The target was an Immunity protein 35 domain-containing protein from Flavobacteriales.

Target sequence: MLTDKEMLQIAERYLKKIGEGSIEAMIYSDDTIKKPYGNIYFFNSKKFILTGEFKYELGGNAPFLVEK

Starting nanobody, numbered sequentially along its chain: QVQLVESGGGSVQAGGSLRLSCAASGYLPNIVVLGWFRQAPGKEREGVAALRRGDGSTYYADSVKGRFTVSLDNAKNTVYLQMNSLKPEDTALYYCAAARVFWPGKILDEIFKYWGQGTQVTVSA

In silico complex, binder last:
Amino acid sequence: MLTDKEMLQIAERYLKKIGEGSIEAMIYSDDTIKKPYGNIYFFNSKKFILTGEFKYELGGNAPFLVEK
Amino acid sequence: QVQLVESGGGSVQAGGSLRLSCAASGYLPNIVVLGWFRQAPGKEREGVAALRRGDGSTYYADSVKGRFTVSLDNAKNTVYLQMNSLKPEDTALYYCAAARVFWPGKILDEIFKYWGQGTQVTVSA
């Protein structure tokens, strides 16, 4: 079973893959939903999280599960 | 650091209308969803409607589709719930809620971190 740290590392690697150098994404660490079977991670563009400007808000950014 | 204050609750006869308001204040830049929940006596709290701030898209529980409309006045940071064709089963304490994250198609209380104190809606037969 994976630890919270290991699951987060997987989630961050996944975000890097889907961005592929065009979009820098960031996880909402305080909004992660923890379940017995794994963690659900929410994310957005780093620019949106830092600025609050909706032009940087990602579309199609459904949360994702990393299983334990 | 986000405060939500609901108003507009009251008593109406079935078939009537009410408009709820929720004034949002505090640090708002990263709030992405504003929504409405309700809790009837003896029932679990359920999501009613939500609005995504960035694109204005709206989402509704099946039980209220076509009768309720959520909207936002950006200048006032106020979200509204227009409730038409009210039924006795709409009787509940209605809460405004806000979230920093969005889950498409879901109005789940566990993603909403900020809550108002609620306003009562009572619909008599």

All structures and binding outcomes described here were predicted by computation, and none was measured in an assay.

With N30R, in CDR1 of the binder, predicted binding was essentially unaffected. The asparagine had formed a hydrogen bond to the backbone of target I49, whereas the arginine found no lasting partner. That bond therefore seemed to contribute little, and the starting design remained the incumbent, the best design so far.

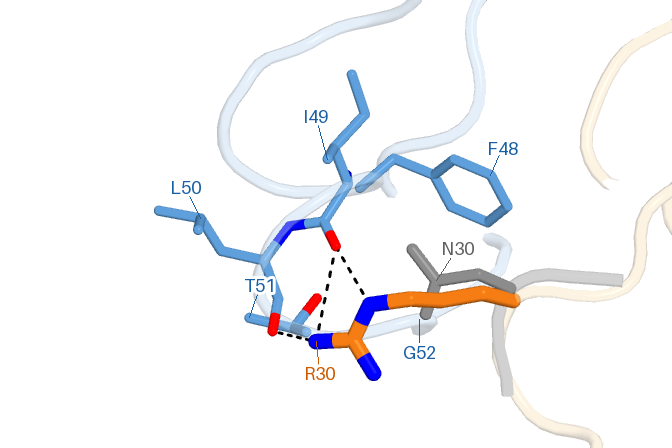
N30R near target F48, I49 and G52, with the old side chain in gray, the new one in orange and target residues in blue. Only one of the repeated predictions is pictured each time, with dashes for its possible hydrogen bonds; some don't hold up in repeat predictions, and the text doesn't count them.

I111M, in CDR3, appeared to have no real effect on predicted binding. The isoleucine had rested against F42, on a target strand, while the more flexible methionine only grazed F42 and target D31. A snug fit at this position was apparently not essential. The mutation was not kept.

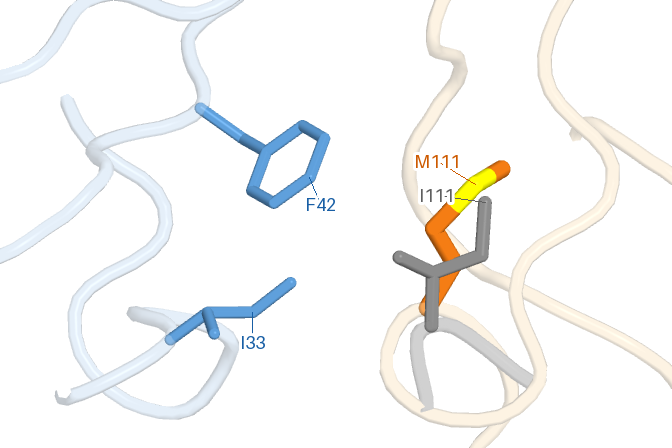
I111M with target I33 and F42.

R52Y, in CDR2, was predicted to be about equivalent to the incumbent. The arginine had engaged a target loop through a salt bridge to E57 and hydrogen bonds to N61 and the L58 backbone. Tyrosine instead lay against E57 and hydrogen-bonded to it. Binder V32 also gained contact with target F54, and binder P104 with target G60. These new interactions may have offset the lost ones, and the incumbent stood.

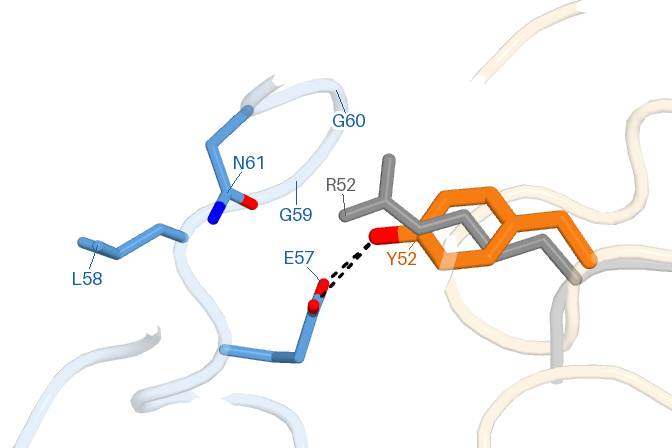
R52Y beside the target segment from E57 to N61.

When V32A was engineered into CDR1, the binder became a tighter predicted partner for the target. The contacts did not readily explain why. Valine had touched target F48, alanine only brushed target E57, and binder N30 lost its hydrogen bond to the backbone of target I49. Possibly the smaller side chain let the surrounding loops settle more comfortably. The V32A mutant became the incumbent.

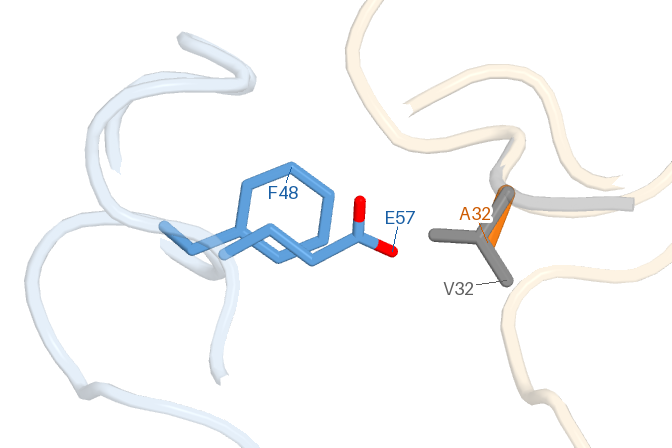
V32A with target F48 and E57.

With R52E, predicted binding suffered severely. The salt bridge to target E57 and the hydrogen bonds to target L58 and N61 gave way to a glutamate lying close to E57, and binder P104 lost contact with target A62. Since neutral tyrosine had been tolerated here, the likely problem was repulsion between like charges, with nothing to replace the lost bonds. The mutant was discarded.

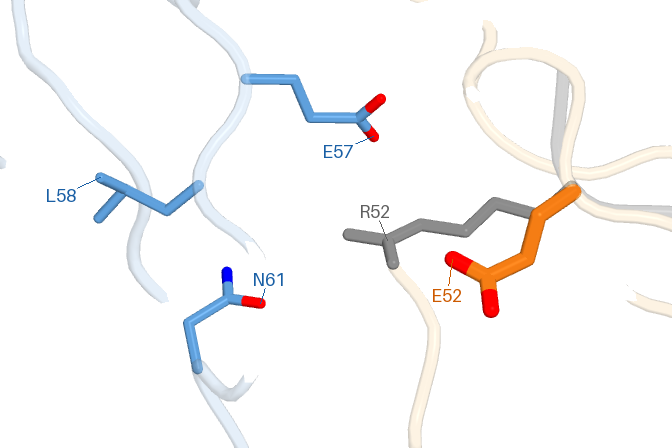
R52E with target E57, L58 and N61.

N30G appeared to leave predicted binding much as it was. In the incumbent, the asparagine made only glancing contact with target I49 and G52, and glycine made none that persisted. Neither lengthening this side chain nor removing it had mattered, which suggested a peripheral position. N30 was retained.

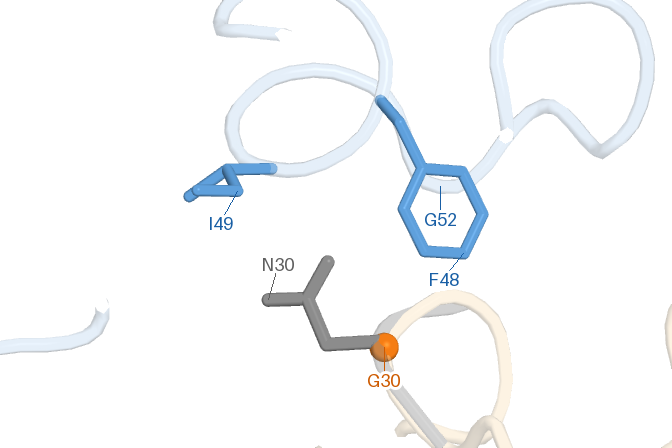
N30G with target F48, I49 and G52.

Compared with the incumbent, the CDR3 mutant W103V was predicted to bind far more weakly. The broad tryptophan ring had covered a hydrophobic patch formed by I40 and F42, on the target's strands, and P63, in a loop. Valine reached only F42. Both side chains are nonpolar, so the loss probably reflected the smaller area buried. Tryptophan stayed.

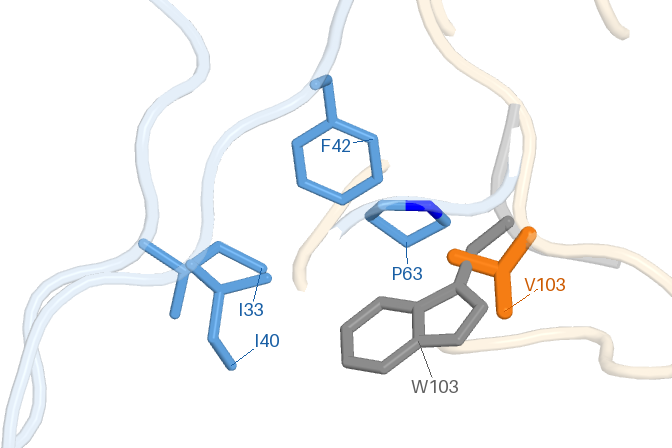
W103V with target I33, I40, F42 and P63.

Introducing A32L made the binder a looser predicted partner. Where alanine had scarcely reached target E57, leucine pressed against both E57 and target F54. Binder N30 regained its hydrogen bond to target I49, and binder R100 gained a backbone hydrogen bond with target Y28. Added contacts thus did not guarantee a better outcome. With alanine outperforming both valine and leucine, the position seemed to favor a small side chain, and A32 was kept.

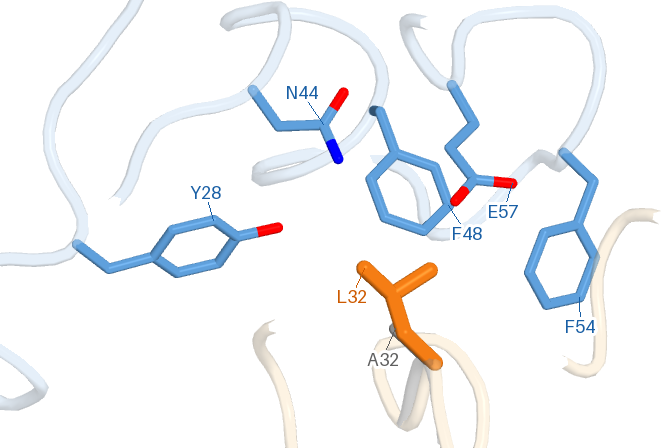
A32L with target Y28, F48, F54 and E57.

With R53F, in CDR2, predicted binding suffered. The arginine had lain against F54, on a target helix, and the phenylalanine did the same, so the contacts did not account for the decline. One possibility was that a flexible, positively charged side chain suited this aromatic neighbor better than a rigid ring did. The incumbent was unchanged.

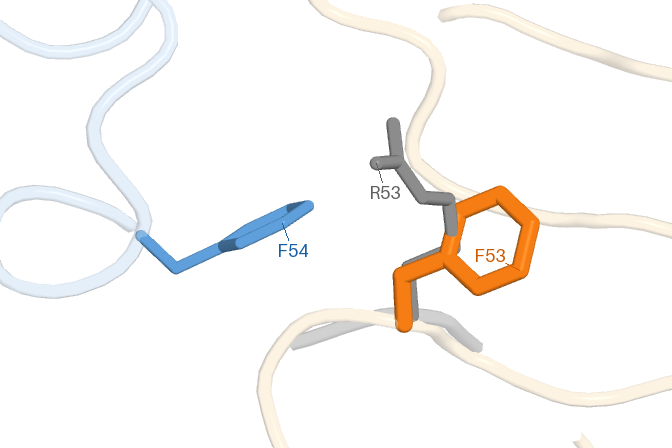
R53F with target F54.

R100I, in CDR3, appeared to impair predicted binding greatly. The arginine had formed a salt bridge with D31, on a target helix, which the short, uncharged isoleucine could not reproduce. The mutant could not be placed reliably on the target, so its own contacts were uncertain. Loss of the charge pair was a plausible cause, and R100 was retained.

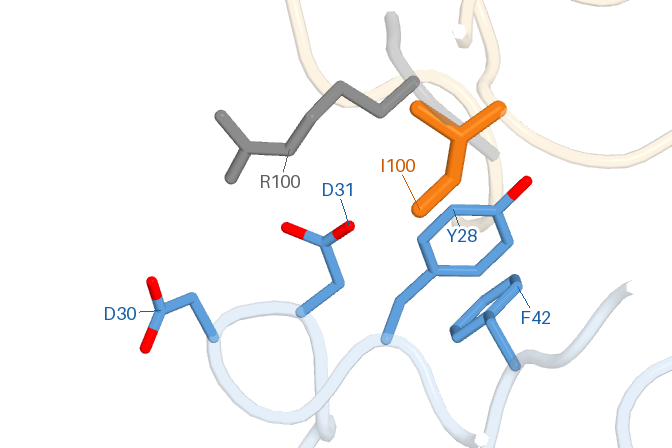
R100I with target Y28, D30, D31 and F42.

Against the incumbent, the CDR3 mutant E110W was far weaker in predicted binding. Glutamate had played a double role on a target strand, leaning against I33 while forming a salt bridge with K35. Tryptophan preserved the I33 contact but offered the lysine no opposite charge. Hydrophobic bulk was apparently a poor substitute for that pairing, and the mutation was dropped.

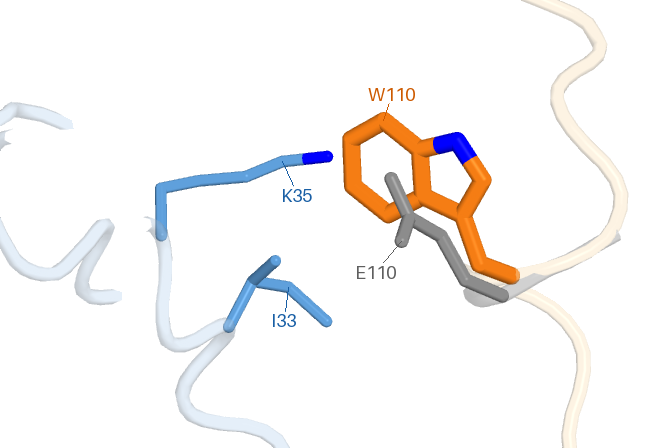
E110W with target I33 and K35.

When G54F was built into CDR2, the target gained a tighter predicted partner. Glycine had only skimmed target F54 and E57, whereas the new ring lay along target E57, L58 and G59. Binder P29 also came into contact with target F48, G52 and F54. In exchange, binder R52 gave up its salt bridge to E57 and its hydrogen bond to L58, and binder P104 left target A62.

In the rearranged interface, binder R52 hydrogen-bonded to target N61 and the G59 backbone, while binder R53 paired with E57. The gain probably came from covering the target loop together with the new CDR1 packing. This mutant, carrying V32A and G54F, became the incumbent.

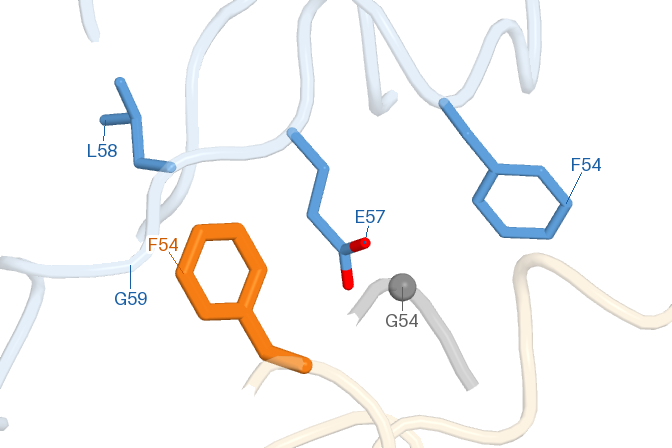
G54F with target F54, E57, L58 and G59.

With R100P, predicted binding suffered heavily. In the new incumbent, the arginine lay against target Y28 and D31 and formed salt bridges with both D30 and D31. As with isoleucine, no dependable arrangement of the complex emerged. Proline might also have distorted CDR3, but the feature common to both mutants was the removal of a long, positive side chain from an acidic site. R100 stayed.

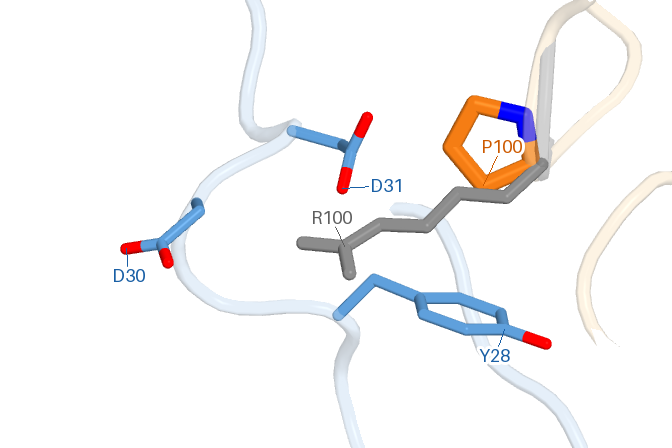
R100P, laid onto the earlier design's pose, with target Y28, D30 and D31.

R53F, now made alongside G54F, appeared to impair predicted binding severely. Here the arginine both touched target F54 and formed a salt bridge with target E57, while phenylalanine held no persistent contact. Binder P29 also came away from target F48, G52 and F54. The penalty was larger than before, plausibly because R53 had taken on the charge pairing and now helped support CDR1 packing. The mutant was discarded.

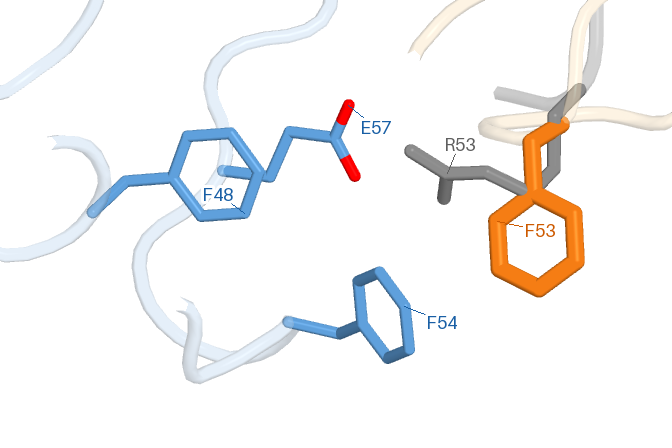
R53F with target F48, F54 and E57.

R53W, set against the same incumbent, was also far weaker in prediction. Tryptophan kept neither of the arginine's interactions with target F54 and E57, and binder P29 lost target F48 and F54. Binder R52 shifted from target G59 back to E57 and L58, and binder I111 touched target F42 again, but these contacts did not compensate. Neither aromatic residue seemed able to stand in for R53, which was retained.

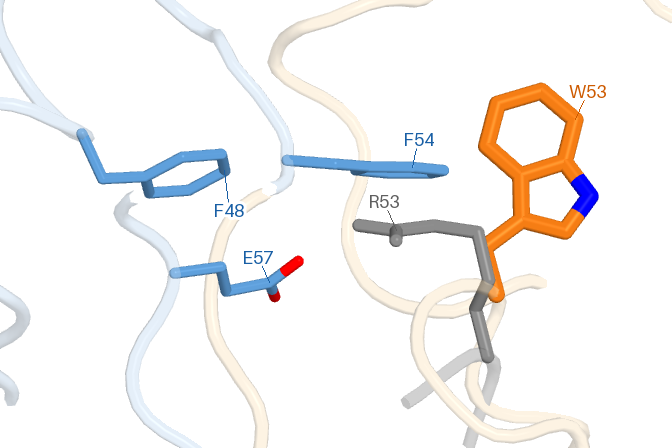
R53W with target F48, F54 and E57.

Engineering F54N into the binder made it a much looser predicted partner. Asparagine touched target F54 and E57 and hydrogen-bonded to the latter, but it did not cover L58 and G59 as the ring had. Binder P29 lost target F48 and F54, binder R52 returned from target G59 to E57 and L58, and binder K113 gained contact with target D31. Since glycine and asparagine both fell short of phenylalanine, a broad nonpolar face probably mattered more here than a hydrogen bond. The incumbent stood.

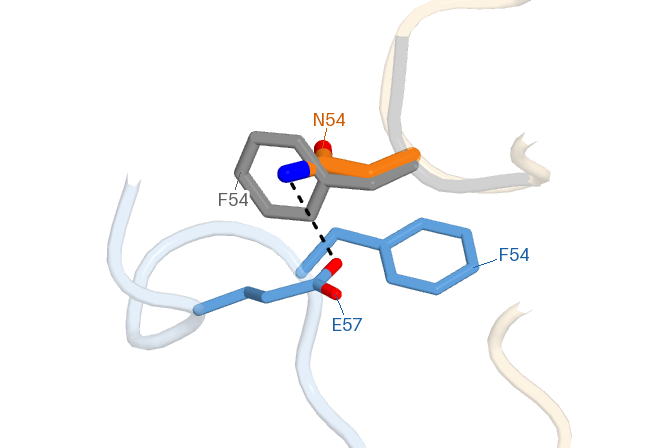
F54N, with the old binder laid onto the new pose, beside target F54 and E57.

With I111L, predicted binding was practically unaffected. The isoleucine no longer made consistent contact in this incumbent, whereas leucine reached target I33 and F42. The added packing brought no clear benefit, in keeping with the earlier tolerance of methionine. The mutation was not carried forward.

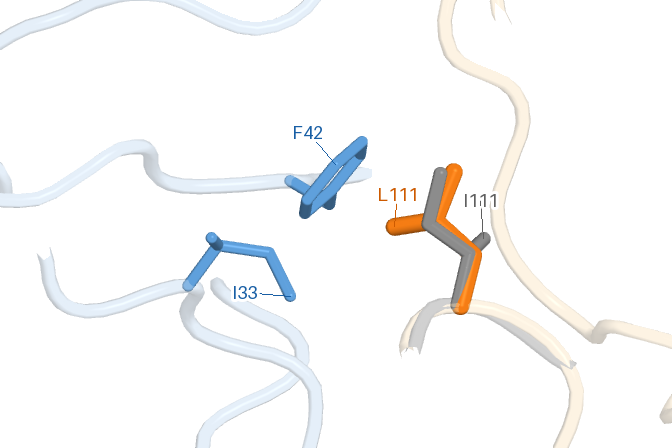
I111L with target I33 and F42.

R52T appeared to impair predicted binding sharply. Arginine had lain along target G59, hydrogen-bonding to its backbone and to target N61, while threonine made no stable contact. Binder P29 lost target F48 and F54, and binder R53 lost its salt bridge to target E57, although binder I111 regained target F42. Threonine was probably too short to reach the loop, which both arginine and, in the starting design, tyrosine had engaged. R52 was kept.

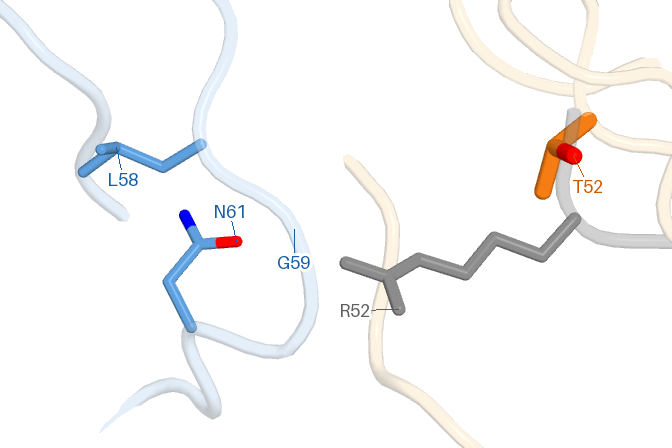
R52T with target L58, G59 and N61.

The best design overall carried V32A and G54F, and it was predicted to bind far better than the starting nanobody, with a confidently modelled interface.

Final sequence: QVQLVESGGGSVQAGGSLRLSCAASGYLPNIAVLGWFRQAPGKEREGVAALRRFDGSTYYADSVKGRFTVSLDNAKNTVYLQMNSLKPEDTALYYCAAARVFWPGKILDEIFKYWGQGTQVTVSA

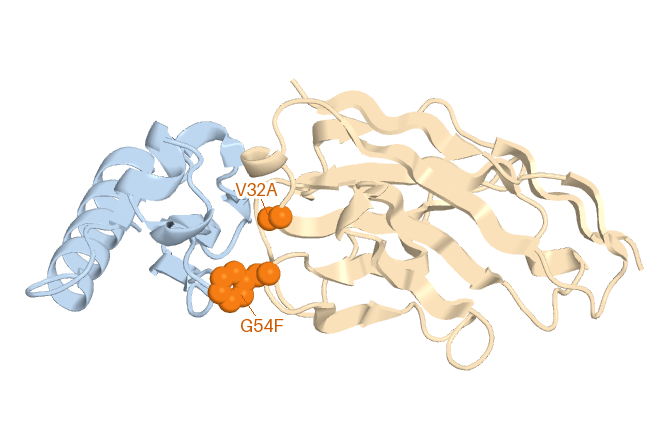
The whole final complex, with the target in pale blue, the binder in pale orange and the side chains that differ from the start as orange spheres.

The predictions favored a CDR3 that combined hydrophobic coverage with matched charges. A large aromatic side chain at binder position 103 covered target I33, I40, F42 and P63, supported by binder V101 and P104, neither of which was mutated. Arginine at binder position 100 met target D30 and D31, and glutamate at 110 met target K35. Shrinking the tryptophan or replacing either charge with a nonpolar residue was strongly disfavored.

In CDR2, the predictions favored a long hydrogen-bond donor at position 52 for the target's E57–N61 loop. Arginine served, as did tyrosine in the starting design, the only setting in which it was tried, while glutamate and threonine fared badly. Position 53 preferred arginine to an aromatic ring beside target F54 and E57. Position 54 preferred phenylalanine, spread over target E57, L58 and G59, to glycine or asparagine.

In CDR1, the predictions favored a small side chain at position 32, and the best design placed binder P29 against target F48, G52 and F54. Binder positions 30 and 111 tolerated the mutations tried. The changes to avoid were added bulk at 32, a negative charge facing target E57, aromatic residues at 53, and removal of the side chains that reached the target's charged residues or covered its hydrophobic patch.